A tyrosine, with its broad ring and hydroxyl tip, sits on a helix of the target protein ORF184, among leucine and valine side chains and a scattering of charges. The binder that faces this surface has two helices and is 66 residues long.

Target sequence: MTKFEEKKKEAYEKASIKHFGNADGSRAMRYLLNELENAGLLKEQQALPVVPEFVGKWLDSNNLASLLDEWYCHHEDMSSHIREYFERLPYKGPNNLSEMENNIVTFITRAKLGGYKLEKPQLLYIALPKVYGLSDSTFVSKVESGIISEFTKGKDYALKLTEQEIKSIDERYWQFAVPVEDGE

Starting binder sequence: SQFDGLSRKERERAAKEIMLEFISLLEELTREAKSQSSSPETKQAATEKTAEAVKELFREYREATQ

Here is the predicted structure of the unmutated complex.
């Protein structure tokens, strides 16, 4: 057990006693922060979690206790989209239910209290098949009123579109979608 | 027996309500700590400590009810 984990356990026990007797939340956090400050432990700032918009709306819909109660205890009241999101959440730890639940509880708490960023949709080019005799790929560069109106050679002026936007032009253009790489 | 089922379910409900009350207090405490600090590092530390605290409360709850 690390110094941090030992001090955290002590703070929990002290806060639990105070809540049963005459506790408030400020006292619990003061004990926790004081114990960690005394141990000299500082954690590096983690990047904000990136979540889809529907997850962000769910996180904003209620307080932390209610969100966790819904997720842990009332799955039947939860949107299937939210359940599926957490079922698909990456997890590299031990393959057991308790550790998977711990990761999800931690994720929800971090995102609710620390904030989150909305996932940017993956952007893609529409890259037409290479025409015989051309050296560069041809890309869609303009759409007007749902109709492709311009093409360009190379990526410099190519449109960056979401999957939804490409399919709204014509579902068949999805087969020509090429992901925009980082830095493009 | 029916008495065991009733007593266990009542204990589980009470343990859950206590856990959720602690989580609500931790959320309030975290917001208070963050509002009193101008340091982004201190604000993130409060969030991380609360995340660990909530995880431990669930661990204790699972142990008490399983």
């Amino acid at each position: 057990m690390t110094k941090f984990e030992e001090k955290k356990k002590e703070a929990y026990e002290k806060a639990s006693i105070k809540h049963f007797g005459n506790a408030d939340g400020s006292r619990a956090m003061r004990y926790l922060l004081n114990e960690l400050e005394n141990a000299g432990l500082l954690k590096e700032q983690q990047a904000l979690p990136v979540v889809p918009e529907f997850v962000g709306k769910w996180l904003d819909s209620n307080n932390l206790a209610s969100l966790l109660d819904e997720w842990y205890c009332h799955h039947e009241d939860m949107s299937s989209h939210i359940r599926e999101y957490f079922e698909r959440l990456p997890y590299k730890g031990p393959n057991n239910l308790s550790e998977m639940e711990n990761n999800i509880v931690t994720f929800i708490t971090r995102a609710k209290l620390g904030g989150y960023k909305l996932e940017k949709p993956q952007l893609l080019y529409i890259a037409l098949p290479k025409v015989y005799g051309l050296s560069d790929s041809t890309f869609v560069s303009k759409v007007e009123s749902g109709i492709i109106s311009e093409f360009t050679k190379g990526k410099d002026y190519a449109l960056k579109l979401t999957e939804q936007e490409i399919k709204s032009i014509d579902e068949r253009y999805w087969q020509f979608a090429v992901p925009v790489e980082d830095g493009e | 027996s029916q008495f065991d089922g009733l007593s266990r379910k009542e204990r589980e409900r009470a343990a859950k309500e206590i856990m959720l009350e602690f989580i609500s207090l931790l959320e309030e405490l975290t917001r208070e700590a963050k509002s009193q600090s101008s340091s982004p590092e201190t604000k993130q530390a409060a969030t991380e400590k609360t995340a660990e605290a909530v995880k431990e409360l669930f661990r204790e709850y699972r142990e008490a009810t399983q």

At the outset, the binder's first helix runs from the target's Asp69, past Ala65 and Leu64, to Leu113. Its second helix returns past the target's Arg110, Thr109 and Val105 to that tyrosine, Tyr72. Each mutant is made from the baseline, the best design so far, and is compared with it. Every structure and outcome here is computed, and none is measured.

Problem: Is K16R/Q36E/A53G likely to be harmful to binding?

Solution: No, it is predicted to be beneficial. On the first helix, the binder's Arg16 keeps the salt bridge to the target's Asp69 and the packing against Cys73 that lysine had, as suits another long, positive side chain. The binder's positions 36 and 53 had no steady contact, and now Glu36 grazes the target's Lys3 and Gly53 its Leu32. The pose also shifts, and the binder's Glu32 comes to rest against the target's Lys7. With so much moving, no single substitution can take the credit. All three enter the baseline.

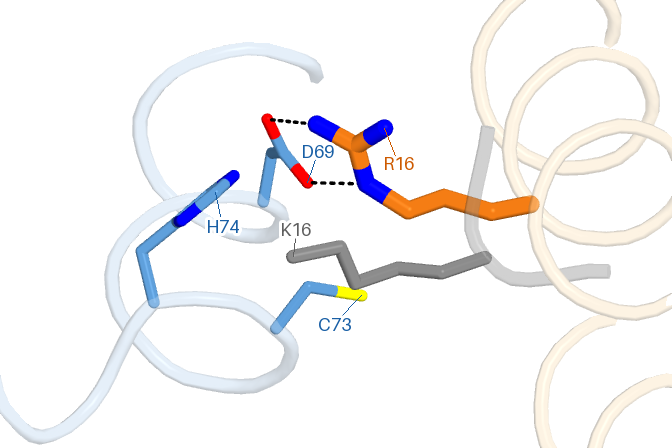
K16R beside the target's Asp69, Cys73 and His74, with the old side chain in gray, the new one in orange and target residues in blue. Dashes in these pictures mark polar contacts in a single prediction; the text goes by what most predictions agree on, which may be fewer bonds.

Problem: Can I order T50Q/V54T/E56M without worrying about losing binding?

Solution: No, predicted binding drops sharply, and the mutant cannot be placed reliably on the target. In the baseline's second helix, Thr50 packs against the target's Leu113 and Val54 against its Val105, while Glu56 has no steady partner. Glutamine is longer and more polar than threonine, and threonine swaps one of valine's methyl groups for a hydroxyl. Either could plausibly spoil a close, nonpolar fit. The baseline stands.

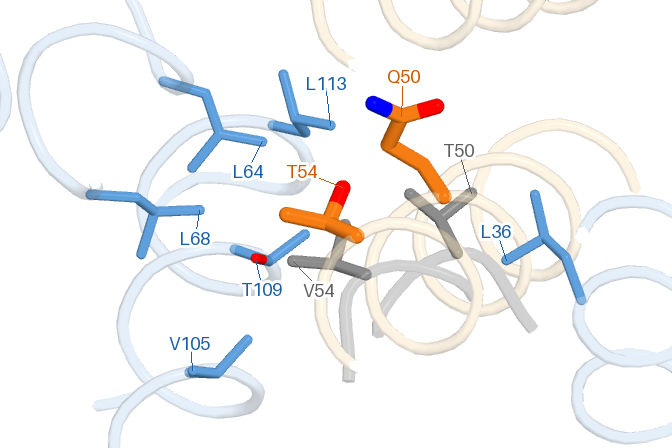
V54T and T50Q, with target residues including Val105, Thr109 and Leu113.

Problem: What's the effect of L25S/E48Q on binding to the target?

Solution: Negative, and strongly so in the prediction, which yields no dependable pose. The binder's Leu25, on the first helix, lay against the target's Lys14. Its Glu48, on the second, packed against the target's Arg110 and formed a salt bridge with it. Serine gives up most of leucine's nonpolar surface, and glutamine keeps glutamate's shape without its charge. Either loss may be responsible, and neither substitution is kept.

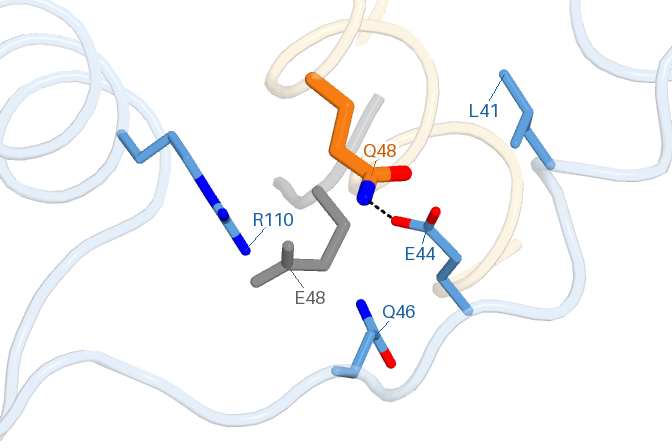
E48Q, with the target's Leu41, Glu44, Gln46 and Arg110.

Problem: Is E32Q/K55S/E60M likely to be harmful to binding?

Solution: Yes, it is likely harmful, and the computed placement is too uncertain to show new contacts. In the baseline, the binder's Glu32 forms a salt bridge with the target's Lys7, Lys55 packs against the target's Asn102, and Glu60 just brushes its Ala28. Neutral glutamine cannot keep the charge pair, and serine is probably too short to cover what lysine did. The two effects cannot be separated here, and the baseline is unchanged.

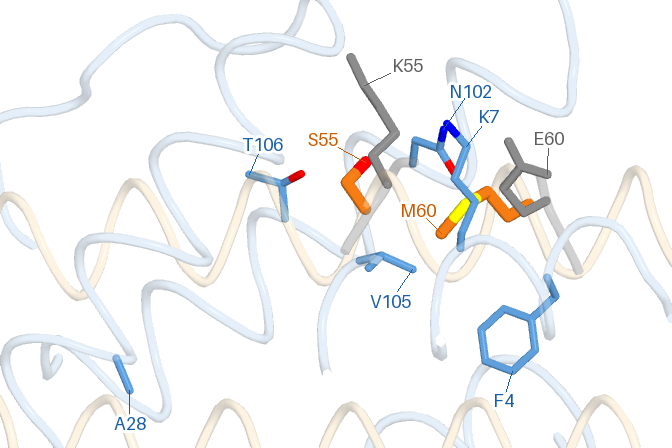
K55S and E60M, with target residues including Ala28, Asn102 and Val105.

Problem: Can I order R16D/L20A/E28F without worrying about losing binding?

Solution: No, binding is expected to fall steeply, and no trustworthy pose emerges. All three positions are on the binder's first helix. Aspartate at 16 would face the target's Asp69 with a like charge where arginine made a salt bridge. Alanine at 20 shrinks a leucine that covered the target's Ala65 and Asp69, and phenylalanine at 28 removes a salt bridge to its Lys7. Each is a plausible cause, and the mutant is set aside.

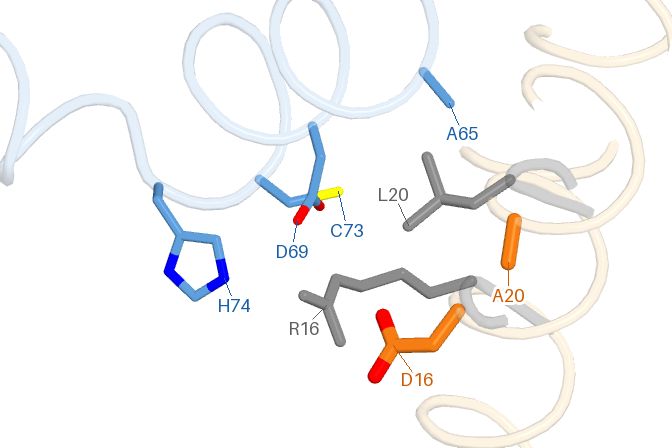
R16D and L20A laid onto the baseline's pose, with the target's Ala65, Asp69, Cys73 and His74.

Problem: What's the effect of A14V/F58L on binding to the target?

Solution: Negative, by a wide predicted margin, with no settled pose. The binder's Ala14 had no steady contact with the target, whereas its Phe58, late in the second helix, packed against the target's Leu68, Tyr72 and Val105 at once. Leucine is also hydrophobic, but it is smaller and lacks the flat ring, so it may fail to span all three. That is the likelier explanation, although valine at 14 could also unsettle the first helix. We keep the baseline.

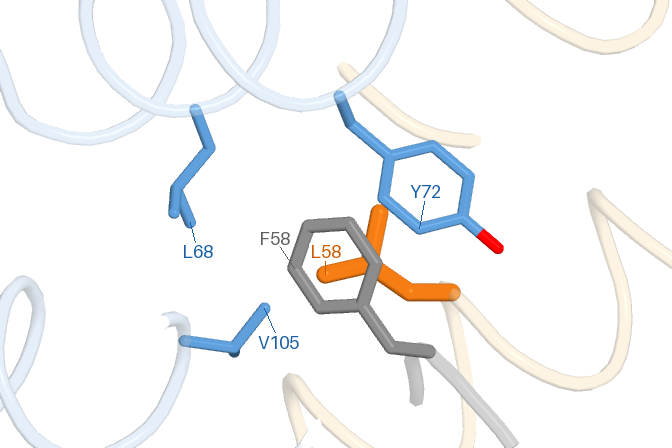
F58L, with the target's Leu68, Tyr72 and Val105.

Problem: Is L20N/F58K likely to be harmful to binding?

Solution: Yes, it is predicted to be very harmful, and the binder finds no convincing position. Asparagine puts a polar amide where the binder's Leu20 rested on the target's Ala65 and Asp69. Lysine brings a charge to the spot where Phe58 met the target's Leu68, Tyr72 and Val105. Burying polar groups costs them their contact with water, which probably counts against both substitutions. Neither goes forward.

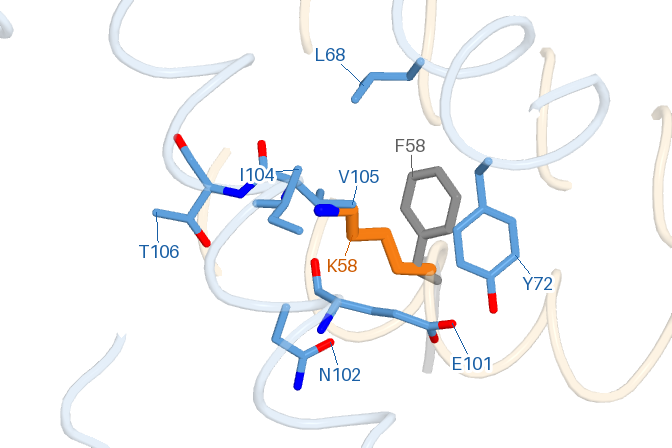
F58K laid onto the baseline's pose, with target residues including Leu68, Tyr72, Glu101 and Val105.

Problem: Can I order K34Q/K55L without worrying about losing binding?

Solution: Yes, predicted binding improves greatly. Near the end of the binder's first helix, Gln34 keeps the hydrogen bond that lysine made to the backbone of the target's Leu113, so that bond needs no charge. On the second helix, Leu55 packs against the target's Val105 as well as Asn102, the only one lysine reached. The binder's Arg62 gains a hydrogen bond to the target's Tyr72, while its Val54 loses touch with Val105. A nonpolar leucine beside a valine is an appealing explanation, but the two substitutions are tested only together. Both join the baseline.

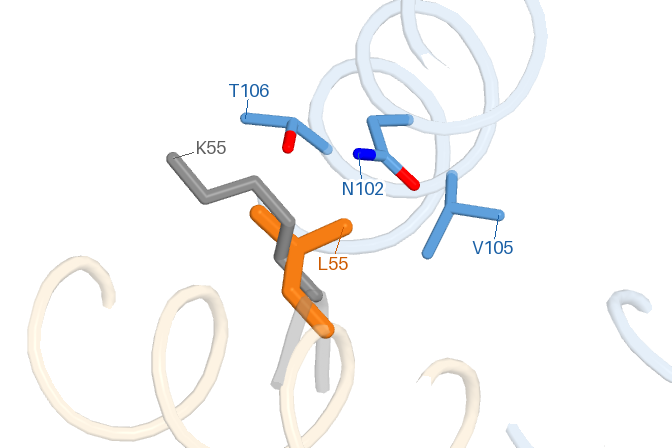
K55L, with the target's Asn102, Val105 and Thr106.

Problem: What's the effect of R16E/F58R on binding to the target?

Solution: Negative, heavily so as modelled, and without a reliable pose. In the current baseline, the binder's Arg16 hydrogen-bonds to the target's His74 in addition to its contacts with Asp69 and Cys73. Glutamate would turn attraction to Asp69 into repulsion. Arginine at 58 has a flat end, but that end is charged and probably ill suited to the target's Leu68 and Val105, where phenylalanine sat. The baseline remains.

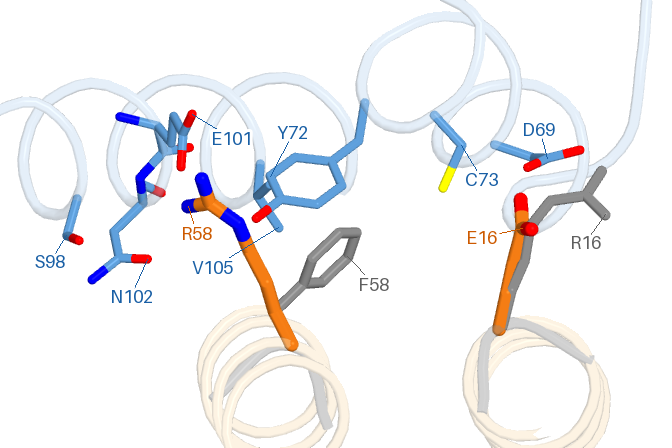
F58R and R16E laid onto the baseline's pose, with target residues including Asp69, Tyr72, Cys73 and Val105.

Problem: Is R16M/F58M likely to be harmful to binding?

Solution: Yes, the predicted harm is large. This mutant does have a pose, so we can see what goes missing. The binder's Met16 still touches the target's Cys73 but loses the salt bridge to Asp69 and the hydrogen bond to His74. Met58 touches only the target's Tyr72, leaving Leu68 and Val105, and the binder's Arg62 loses its hydrogen bond to Tyr72. The binder's Arg13 picks up a salt bridge to Asp69 and its Arg31 packs on the target's Leu113, without making up the difference. Methionine seems to supply length where charge or a broad ring is needed. The mutant is dropped.

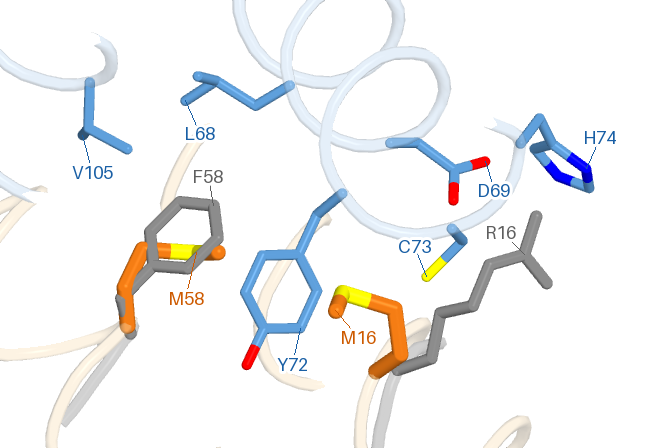
R16M and F58M, with the target's Leu68, Asp69, Tyr72, Cys73, His74 and Val105.

Problem: Can I order L20R/E48N/F58Q without worrying about losing binding?

Solution: No, binding likely drops a long way, and the prediction cannot settle on a pose. Arginine at the binder's position 20 might have paired with the target's Asp69, but it replaces leucine's snug packing there and on Ala65. Asn48 has no charge to offer the target's Arg110, and Gln58 is a polar stand-in for the ring against Leu68, Tyr72 and Val105. The blame may be shared, and the baseline holds.

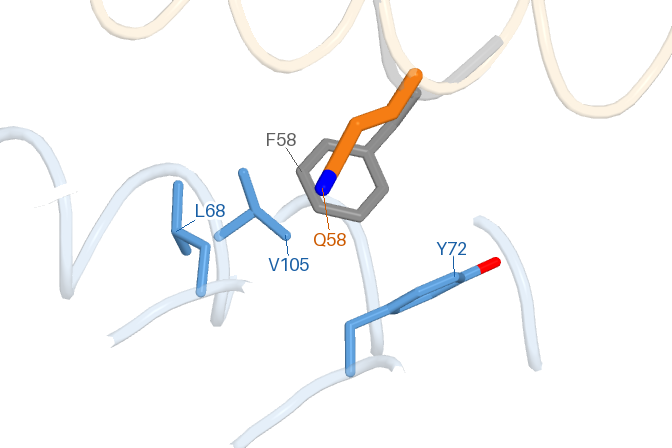
F58Q laid onto the baseline's pose, with the target's Leu68, Tyr72 and Val105.

Problem: What's the effect of E41L/T42E on binding to the target?

Solution: Positive, according to the prediction. At the start of the binder's second helix, Leu41 packs against Gln45, in a target loop, just as glutamate did. Position 42 has no steady contact before or after, so the contacts do not explain the gain. Leucine may suit the nonpolar part of Gln45, or the pair may steady the helix. Both substitutions are carried forward.

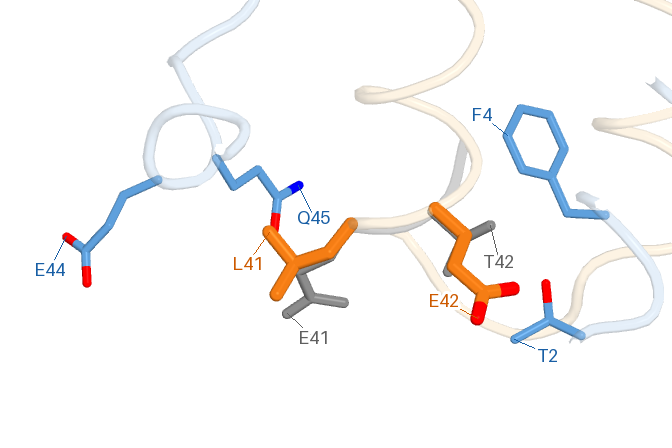
E41L and T42E, with the old binder laid onto the new pose, and the target's Thr2, Phe4, Glu44 and Gln45.

Problem: Is F22Y/R31Y/A51V likely to be harmful to binding?

Solution: No, it is likely beneficial. On the binder's second helix, Val51 reaches the target's Thr106 as well as Thr109, which alanine already touched. On the first, Tyr31 keeps arginine's packing on the target's Leu113. It gives up a hydrogen bond to the backbone of the target's Lys112, but also removes a positive charge from beside that lysine. Position 22 has no steady contact in either form, and the binder's Glu48 stops packing on the target's Arg110 while keeping the salt bridge. Fuller packing and less repulsion could both contribute. All three become part of the baseline.

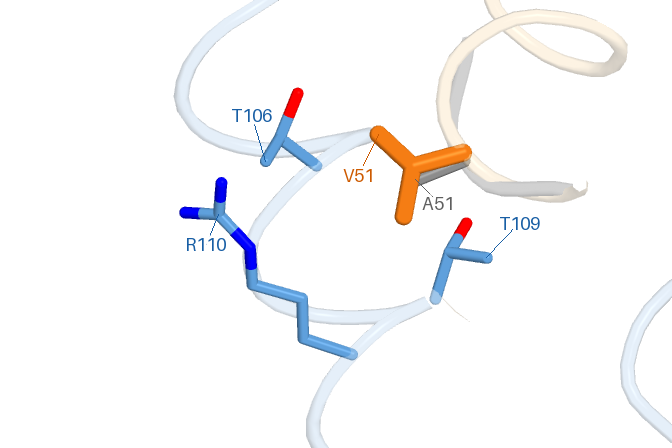
A51V, with the old binder laid onto the new pose, and the target's Thr106, Thr109 and Arg110.

Problem: Can I order Q44R/F58Y without worrying about losing binding?

Solution: No, binding is expected to drop. The binder's Arg44 still packs on the target's Gln46 and hydrogen-bonds to it, though no longer to its backbone as glutamine did. Tyr58 keeps all three of phenylalanine's partners and adds a hydrogen bond to the backbone of the target's Leu68, while the binder's Arg62 loses its packing on the target's Ser98. These contacts do not clearly account for the loss. Perhaps the hydroxyl costs more to bury than its bond repays, or arginine suits the loop less well. The baseline stays.

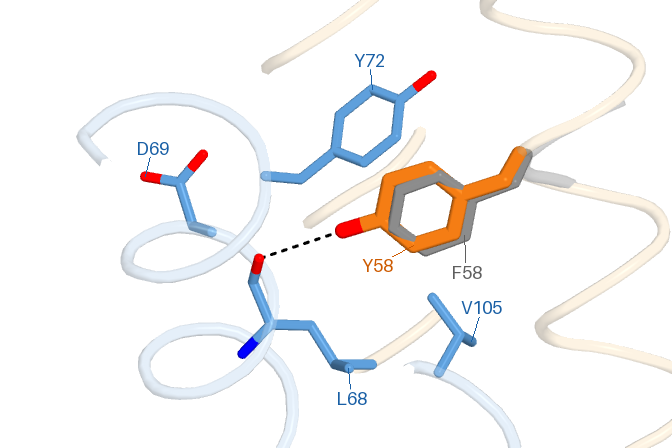
F58Y, with the old binder laid onto the new pose, and the target's Leu68, Asp69, Tyr72 and Val105.

Problem: What's the effect of R16K/L41Y on binding to the target?

Solution: Neutral, as predicted binding hardly changes. The binder's Lys16 reproduces arginine's contacts with the target's Asp69, Cys73 and His74, which suggests that either positive side chain can serve. Tyr41 leaves the target's Gln45 and only skims its Leu42, so that particular contact appears dispensable. With nothing gained, the baseline is retained.

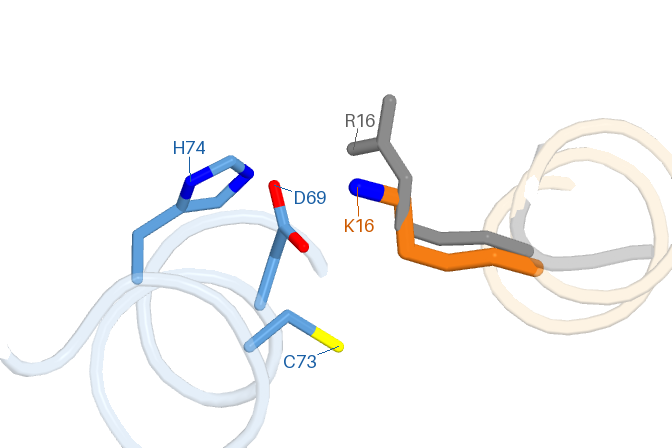
R16K, with the target's Asp69, Cys73 and His74.

The best design overall carries K16R/F22Y/R31Y/K34Q/Q36E/E41L/T42E/A51V/A53G/K55L. It is predicted to bind far better than the starting design, and its interface is modelled with confidence.

Final binder sequence: SQFDGLSRKERERAAREIMLEYISLLEELTYEAQSESSSPLEKQAATEKTVEGVLELFREYREATQ

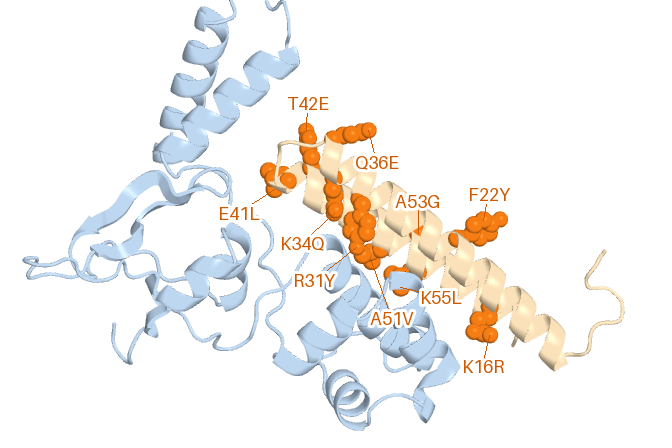
The whole final complex, with the target in pale blue, the binder in pale orange and the side chains that differ from the start as orange spheres.

What, then, does ORF184 want from a binder? Since substitutions always come in groups, the answer rests on recurring patterns. The predictions favor phenylalanine at binder position 58, spanning the target's Leu68, Tyr72 and Val105. Every mutant that replaces it fares worse, even with tyrosine. They also favor arginine or lysine at 16 opposite the target's Asp69, leucine at 20 over its Ala65, and glutamate at 48 opposite its Arg110.

Along the binder's second helix, the favored designs have compact nonpolar side chains, with Val51 on the target's Thr106 and Thr109 and Leu55 on its Asn102 and Val105. Around the target's Leu113 they place Thr30, Tyr31, Thr47 and Thr50, with Gln34 bonding to the backbone. The binder's Ile23, Glu27, Tyr61 and Arg62 also carry the modelled interface, but are never varied.

The predictions argue against an acidic or uncharged residue at binder position 16, loss of the negative charge at 48, and small or polar replacements at 20 and 58. More tentatively, they favor keeping positive charge away from the target's Lys112, and they give no assurance that an extra hydrogen bond will improve a design.